Scientist: The target is a HicB-like antitoxin domain-containing protein from Pseudomonadota.

Target sequence: MHLRELLAIPYLLEAEAVEREPGEWLIRLTYPELQGCAAEGAVVEHALRDLERRRIDIIVGLVEQGRLPPIPRQPLATSDPVWTVRDLGLSERVTARLTTSNP

Starting nanobody, numbered sequentially along the chain: QVQLVESGGGMVQPGGSLRLSCAASGFDFHLFFMSWVRRAPGKGPEWVSTIDGYTGSTSYADSVKGRFTISRDNAKNTLYLQMNSLKPEDTALYYCATEEYTYGGSRRHWGQGTQVTVSS

Predicted complex (target, then binder):
Amino acid sequence: MHLRELLAIPYLLEAEAVEREPGEWLIRLTYPELQGCAAEGAVVEHALRDLERRRIDIIVGLVEQGRLPPIPRQPLATSDPVWTVRDLGLSERVTARLTTSNP
Amino acid sequence: QVQLVESGGGMVQPGGSLRLSCAASGFDFHLFFMSWVRRAPGKGPEWVSTIDGYTGSTSYADSVKGRFTISRDNAKNTLYLQMNSLKPEDTALYYCATEEYTYGGSRRHWGQGTQVTVSS
């Protein structure tokens, strides 16, 4: 399975409001099906982008170790991860791996 | 299996310093949020600090900001809490913690804790 397909796996998102100090709320976003994939922040849109950066880096890291991420559902056919990786400002290493037609 | 083992606690005078360690195993340490939580005598758990293992981003309770520093060493799978300018109200049992997330909840992992006592 190619990296492009692995980056198109749809994980179920869970969102939780967290109050660490009185009156100070954070949003915690997680993909429980991909352990370690979580992001927190006061601004939901920033936390969503951080979560997606983390998802991509976890999956890329697993592939670099010769491992597969969990596949709870089939990858989405219409996703193009190259644009997402660039939009999120992820490393040239990740972008290069997607653009070399790796099997 | 997730294991967390705290160490480095002790007795210290007000204004002193201690460095706590938490040895972690059984999970990809660098990917997880890790936290310090403390429990003072007669009180419930109080969040102290969190580090995002992935980004390195840190956060602190207001009561410890400027005095405590959370850090990690991924090569040693070890979490640290540097505690400076200690006060008697910092006396507590200190735990390191991480969470395994599930839908509708989480499974918390923590160790047995290390005692910090600040007294003159």
């Amino acid at each position: 399975m190619h990296l492009r397909e692995l980056l198109a796996i749809p994980y179920l998102l869970e969102a939780e409001a967290v109050e660490r100090e009185p009156g100070e709320w954070l949003i915690r976003l997680t993909y429980p099906e991909l352990q370690g994939c979580a992001a927190e922040g006061a601004v939901v849109e920033h936390a969503l982008r951080d979560l997606e950066r983390r998802r991509i880096d976890i999956i890329v890291g697993l592939v670099e170790q010769g491992r597969l991420p969990p596949i709870p559902r089939q990858p989405l056919a219409t996703s193009d991860p190259v644009w997402t990786v660039r939009d999120l400002g992820l490393s040239e290493r990740v972008t290069a791996r997607l653009t070399t037609s790796n099997p | 299996q997730v294991q967390l083992v705290e160490s480095g606690g002790g007795m210290v005078q007000p204004g002193g310093s201690l460095r706590l360690s938490c040895a972690a195993s059984g999970f990809d340490f660098h990917l997880f949020f890790m936290s310090w939580v403390r429990r003072a005598p007669g009180k419930g758990p109080e969040w102290v600090s969190t580090i995002d293992g992935y980004t390195g981003s840190t956060s602190y309770a207001d009561s410890v900001k400027g005095r405590f520093t959370i850090s990690r060493d991924n090569a040693k799978n070890t979490l640290y809490l540097q505690m400076n300018s200690l006060k008697p109200e910092d006396t507590a049992l200190y735990y390191c913690a991480t969470e395994e997330y599930t839908y509708g909840g989480s499974r918390r992992h923590w160790g047995q804790g290390t005692q910090v006592t600040v007294s003159s």

All structures and binding outcomes here are computed rather than measured.

Is changing the binder's Tyr54 to Glu, in CDR2, deleterious to binding?

Colleague: Tyr54 has no known partners, because the starting nanobody cannot be placed reliably on the target. Yes, the change is predicted to be deleterious. It trades an aromatic ring for a negative charge, but the placement stays uncertain, so contacts cannot explain the loss.

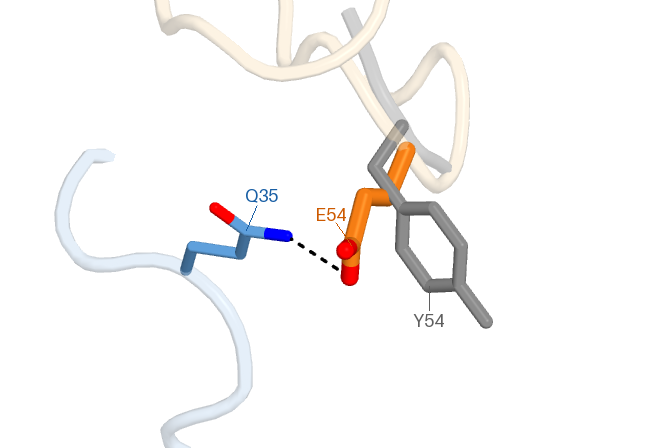
Tyr54 to Glu near target Gln35, with the old binder overlaid on the new pose; old side chains are gray, new ones orange and target residues blue. Here and below, any dashes link polar atoms that lie close in one sampled model; some don't hold up in repeat predictions, and the text doesn't count them.

Scientist: Which direction does binding move with Phe32 to Leu, Thr50 to Arg and Tyr103 to Asp, one in each binder CDR?

Colleague: Downward, by prediction. Two rings go and two charges arrive. With no dependable complex before or after, no single change can be blamed.

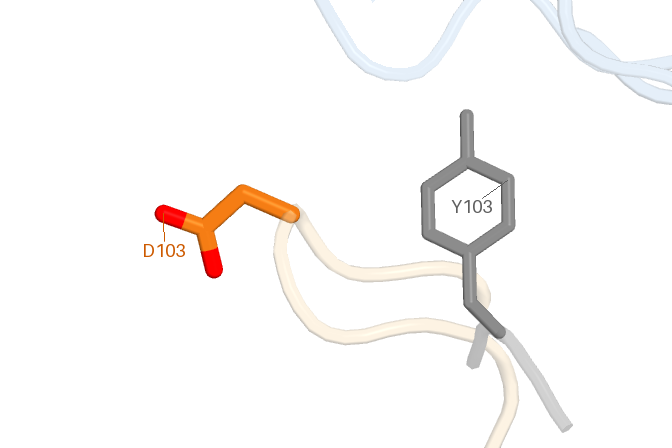
Tyr103 to Asp, with the old binder overlaid on the new pose and no target residue close enough to draw.

Scientist: Is Gly104 to Asn, in the starting binder's CDR3, harmful or helpful to the complex?

Colleague: Harmful, as modelled, and the pose is still unsettled. Glycine allows backbone shapes that most residues disfavor, so the loop may need that freedom.

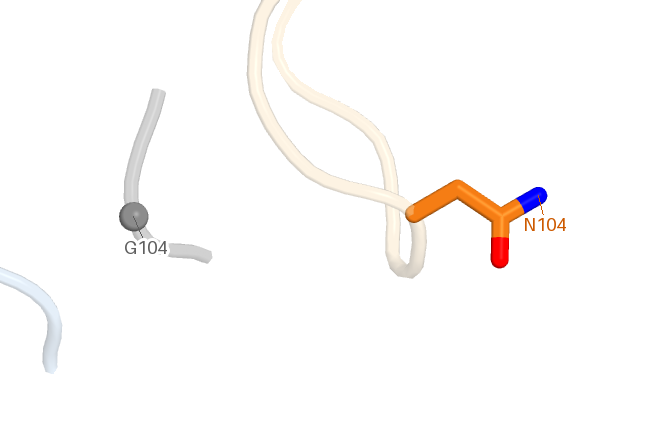
Gly104 to Asn, with the old binder overlaid on the new pose and no target residue in range.

Scientist: Suppose Phe32 to Tyr in CDR1 were introduced, with Tyr101 to Asn and Gly104 to His in CDR3. What would happen?

Colleague: Predicted binding weakens. The changes add a hydroxyl, remove a ring and put bulk where glycine was, but there are no trustworthy contacts to show which matters.

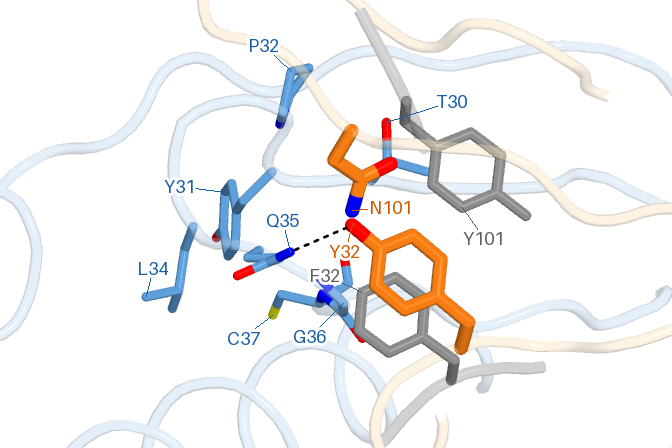
Tyr101 to Asn and Phe32 to Tyr, with target residues including Thr30, Pro32, Gln35 and Gly36.

Scientist: Are Leu31 to Trp and Phe33 to Gln in CDR1, plus Gly53 to Trp in CDR2, deleterious?

Colleague: Yes, they are computed to be worse than the start. Two large indoles might crowd the loops, or the phenyl ring might be missed, though the pose is too uncertain to tell.

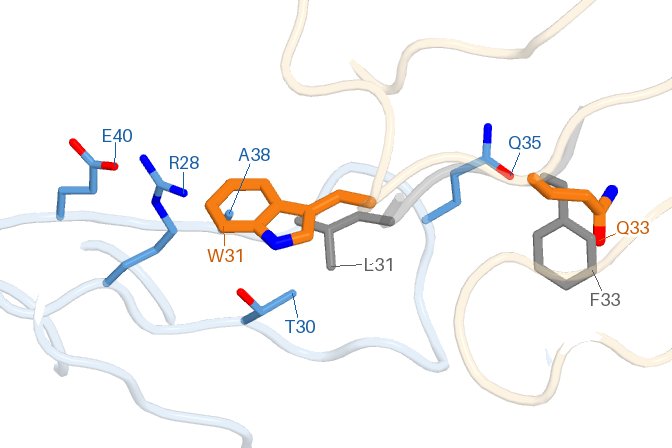
Leu31 to Trp and Phe33 to Gln near target Arg28, Thr30, Gln35, Ala38 and Glu40, with the old binder overlaid on the new pose.

Scientist: Which way does binding move with Asp52 to Trp in CDR2?

Colleague: The prediction moves downward. A small acid becomes a bulky aromatic, so either charge or size could matter. No clear binding arrangement emerges.

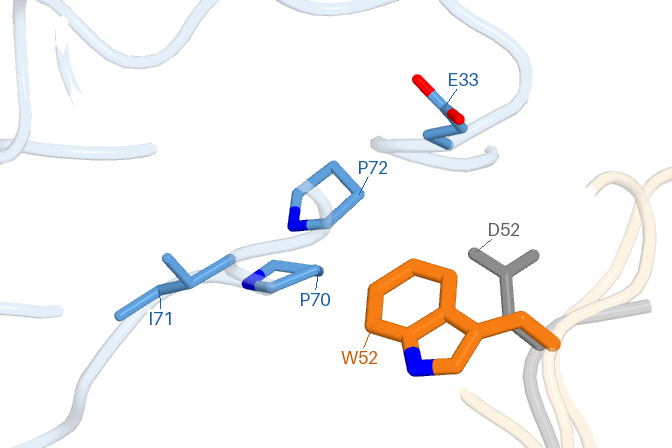
Asp52 to Trp near target Glu33, Pro70, Ile71 and Pro72, with the old binder overlaid on the new pose.

Scientist: Are Phe32 to Leu in CDR1 and Glu100 to Asp in CDR3 harmful or helpful?

Colleague: Harmful, according to the prediction. Both side chains shrink while staying hydrophobic and acidic, respectively. Lost reach is one possibility, without firm contacts to support it.

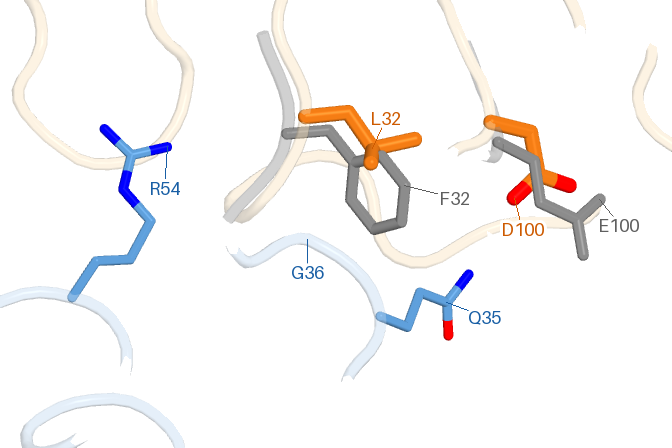
Phe32 to Leu and Glu100 to Asp, with target Gln35, Gly36 and Arg54.

Scientist: Suppose the binder's CDR3 carried Tyr101 to Gly alone. What would happen?

Colleague: Binding is expected to weaken. Removing the whole side chain may cost packing surface and loosen the loop, although this design also lacks a reliable placement.

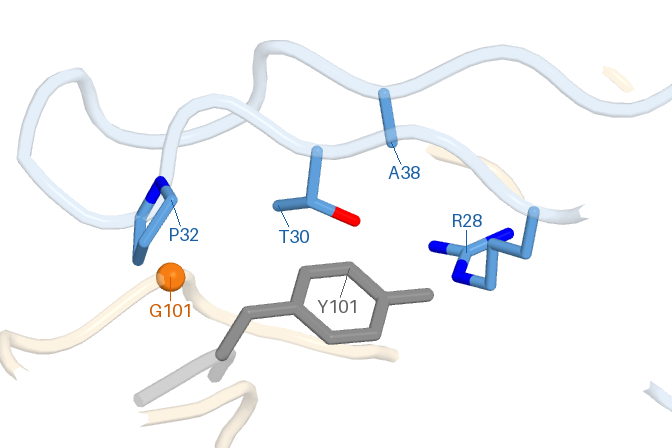
Tyr101 to Gly, with target Arg28, Thr30, Pro32 and Ala38.

Scientist: Is Tyr101 to Gly deleterious when paired with Phe33 to Leu in CDR1?

Colleague: Yes, the pair is predicted to be deleterious. Two aromatic surfaces are gone, but the uncertain pose offers no explanation. The start remains the best design so far.

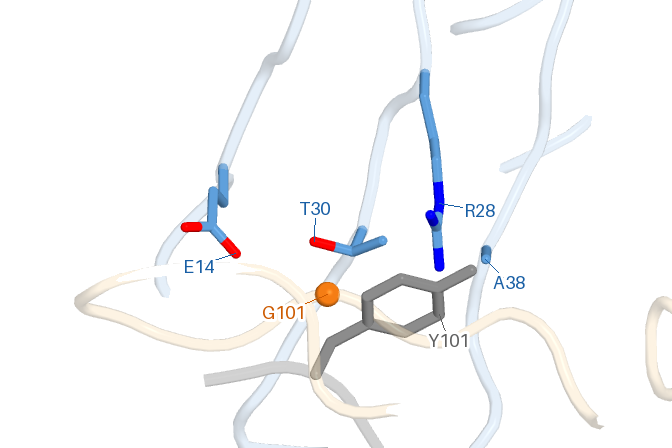
Tyr101 to Gly, with target Glu14, Arg28, Thr30 and Ala38.

Scientist: Which direction does binding move with Leu31 to Phe in CDR1 and Tyr103 to Ile in CDR3?

Colleague: Sharply upward in the prediction, and both changes carry forward. The binder now takes a defined pose. Its Phe31 lies against target Gly36, Asp57 and Ile58, with a backbone hydrogen bond to target Arg54. Its Ile103 nestles against target Leu12, Pro32 and Glu33. A compact, branched hydrocarbon plausibly suits that leucine and proline better than a long phenol does, but this design cannot separate the two changes.

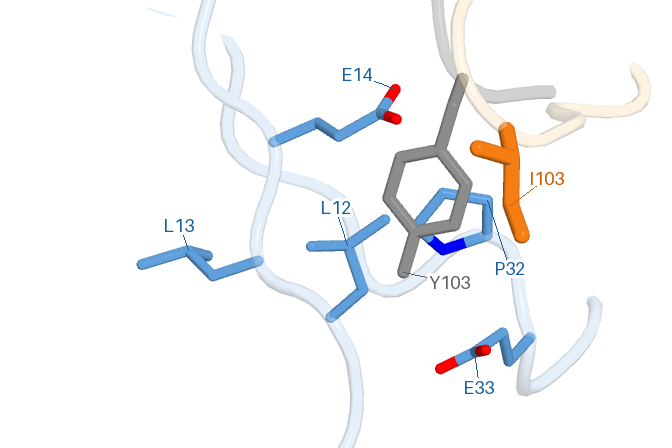
Tyr103 to Ile, with target Leu12, Leu13, Glu14, Pro32 and Glu33.

Scientist: On that design, are Phe32 to Asn, Thr50 to Glu and Asp52 to Glu harmful or helpful?

Colleague: Beforehand, binder Phe32 rests on target Gln35 and Gly36, Thr50 grazes target Arg20, and Asp52 forms a salt bridge with target Arg54. The changes are predicted to be very harmful and are dropped. The defined pose disappears. Asparagine probably covers the target loop less well than a ring, and a longer acid at 52 may misalign the salt bridge, though any of the three could be responsible.

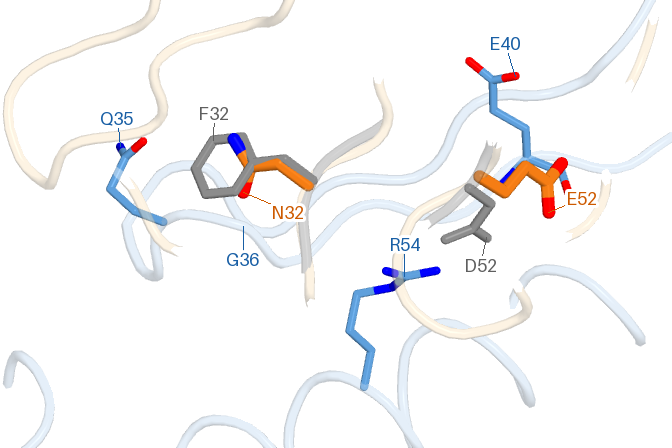
Phe32 to Asn and Asp52 to Glu near target Gln35, Gly36, Glu40 and Arg54, with the variant overlaid on the earlier pose.

Scientist: Suppose Phe31 to Leu and Gly104 to Leu were introduced into the binder. What would happen?

Colleague: Phe31 spans the target's Gly36 loop and the helix bearing Asp57 and Ile58, while the Gly104 backbone hydrogen bonds to target Glu14. Predicted binding weakens greatly, so neither change is kept. No reliable pose survives. Leucine at 104 may obstruct the backbone's close approach, though reduced packing at 31 could contribute.

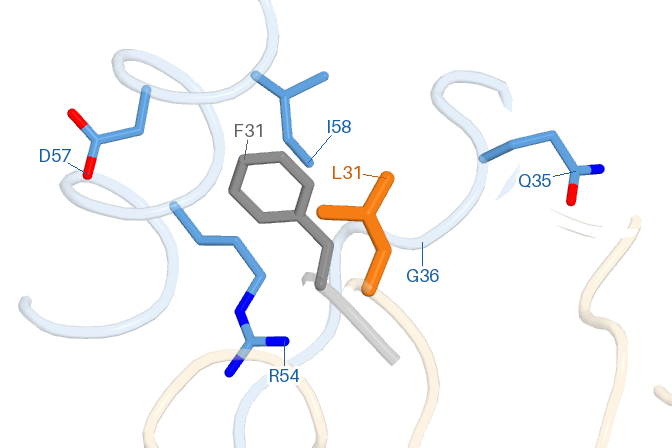
Phe31 to Leu, with target Gln35, Gly36, Arg54, Asp57 and Ile58.

Scientist: Is Glu99 to Asp, in CDR3, deleterious to binding?

Colleague: Glu99 has no consistent contact with the target. No, the change is predicted to be advantageous, and it joins the best design so far. Asp99 has no consistent contact either, although binder Thr50 now settles against target Arg20. The shorter acid may subtly alter how the binder sits, but the contacts give no direct explanation.

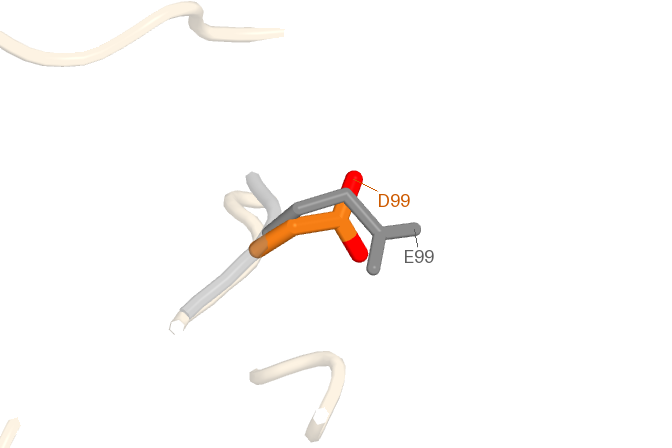
Glu99 to Asp, with no target residue close enough to draw.

Scientist: Which direction does binding move with the binder's Phe31 to Tyr and Tyr101 to Asn?

Colleague: Phe31 touches target Gly36, Asp57 and Ile58. Tyr101 lies across target Arg28, Thr30, Pro32 and Ala38, and hydrogen bonds to that arginine. Modelled binding moves steeply downward, and both changes are discarded. Tyr31 retains only Ile58. Asn101 keeps Thr30 and Pro32 and gains a backbone hydrogen bond to target Gln35, but loses Arg28 and Ala38. The small amide probably cannot span the target's strands, and the added hydroxyl at 31 may fit poorly.

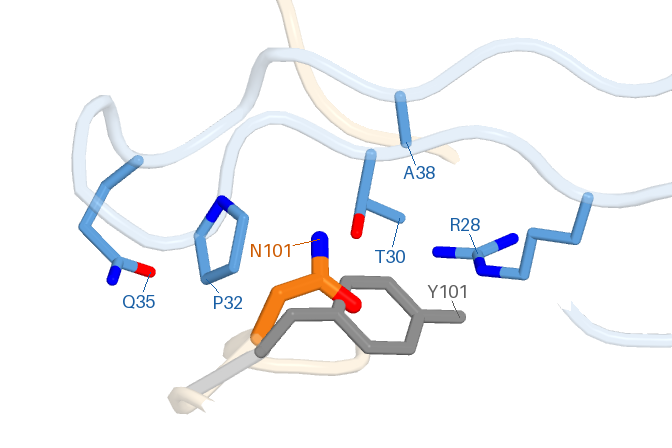
Tyr101 to Asn, with target Arg28, Thr30, Pro32, Gln35 and Ala38.

Scientist: Are Phe31 to Leu, Thr55 to Asn and Thr102 to Arg, one in each CDR, harmful or helpful?

Colleague: Phe31 starts with the same three partners. Thr55 only brushes target Asp50 and Arg54, and Thr102 skims target Glu14 and Pro32. The set is predicted to be helpful, and all three carry forward.

Leu31 keeps target Gly36 and Ile58, Asn55 has no stable partner, and Arg102 is as marginal as the threonine was. Elsewhere, binder Asp99 now contacts target Arg28 and forms a salt bridge with it, while binder Tyr101 loses its hydrogen bond to Arg28 and gains packing against target Gly36. The new charge pair may explain the gain, but no single change can take the credit. Since leucine is tolerated at 31 here, Gly104 to Leu looks the likelier cause of the earlier loss of pose.

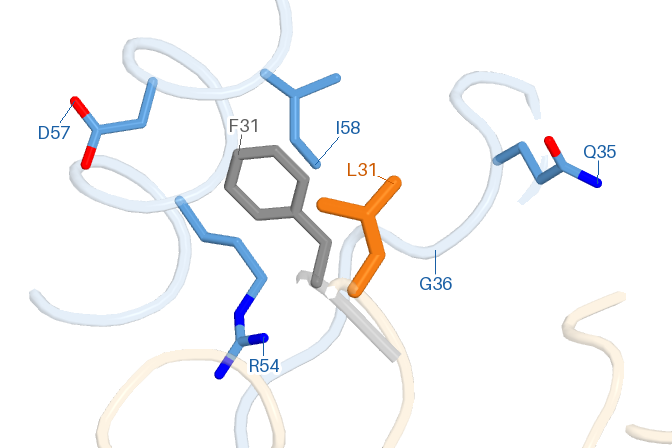
Phe31 to Leu, beside target Gln35, Gly36, Arg54, Asp57 and Ile58.

Scientist: Suppose Thr50 to Tyr were introduced in CDR2. What would happen?

Colleague: Thr50 sits against target Arg20. Binding is expected to weaken, so threonine stays. Tyr50 still meets Arg20, but binder Ser59 loses its hydrogen bond to that arginine, and binder Phe33 loses contact with target Ala39. The larger ring probably disturbs its neighbors.

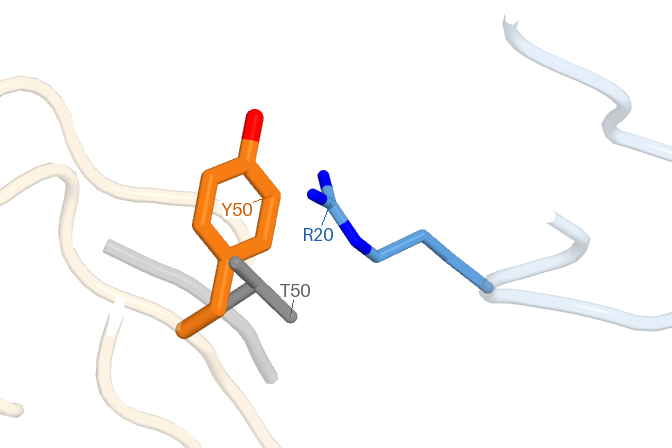
Thr50 to Tyr, with target Arg20.

Scientist: Which design is best overall?

Colleague: The one carrying Thr55 to Asn, Glu99 to Asp, Thr102 to Arg and Tyr103 to Ile, with position 31 back at leucine. It is predicted to bind far better than the start, with a confidently modelled interface.

Its sequence is: QVQLVESGGGMVQPGGSLRLSCAASGFDFHLFFMSWVRRAPGKGPEWVSTIDGYNGSTSYADSVKGRFTISRDNAKNTLYLQMNSLKPEDTALYYCATDEYRIGGSRRHWGQGTQVTVSS

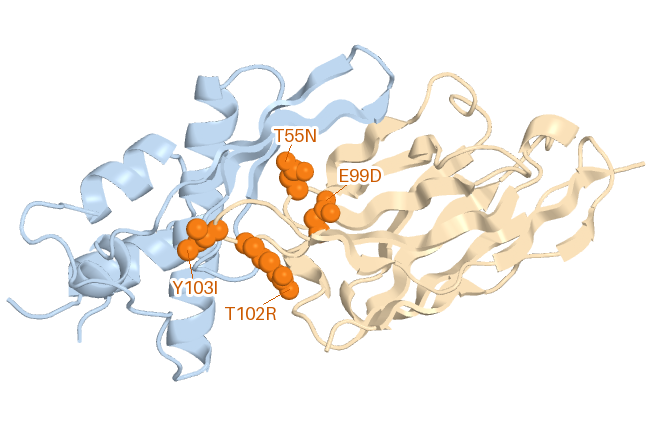
The whole final complex, with the target pale blue, the binder pale orange and side chains that differ from the start as orange spheres.

Scientist: What does this target want from a binder?

Colleague: The predictions favor hydrophobic packing from CDR1 and CDR3. That means a branched aliphatic residue at 103 against target Leu12 and Pro32, and a broad aromatic at 101 across target Arg28, Thr30, Gly36 and Ala38. Leucine or phenylalanine at 31 meets target Gly36 and Ile58, while phenylalanines at 32 and 33 cover target Gln35 and Gly36, and Ala38 through Glu40.

They also favor short acids facing target arginines, with Asp52 at Arg54 and Asp99 at Arg28. Binder Trp47, a small Thr50 and Ser59 gather around target Arg20. Hydrogen bonds link binder Tyr54, Ser106 and the Gly104 backbone to target Asp57, Glu16 and Glu14, respectively.

The predictions argue against replacing Gly104, stripping the ring from 101, putting an acid at 54, or adding bulky aromatics at 50 or 52. Designs altering Phe32 or Phe33 also fare worse, though always alongside other changes. Like charges remain close in two places, binder Asp62 near target Glu21 and Glu24, and binder Arg108 near target Arg28, and whether relieving them helps is untested.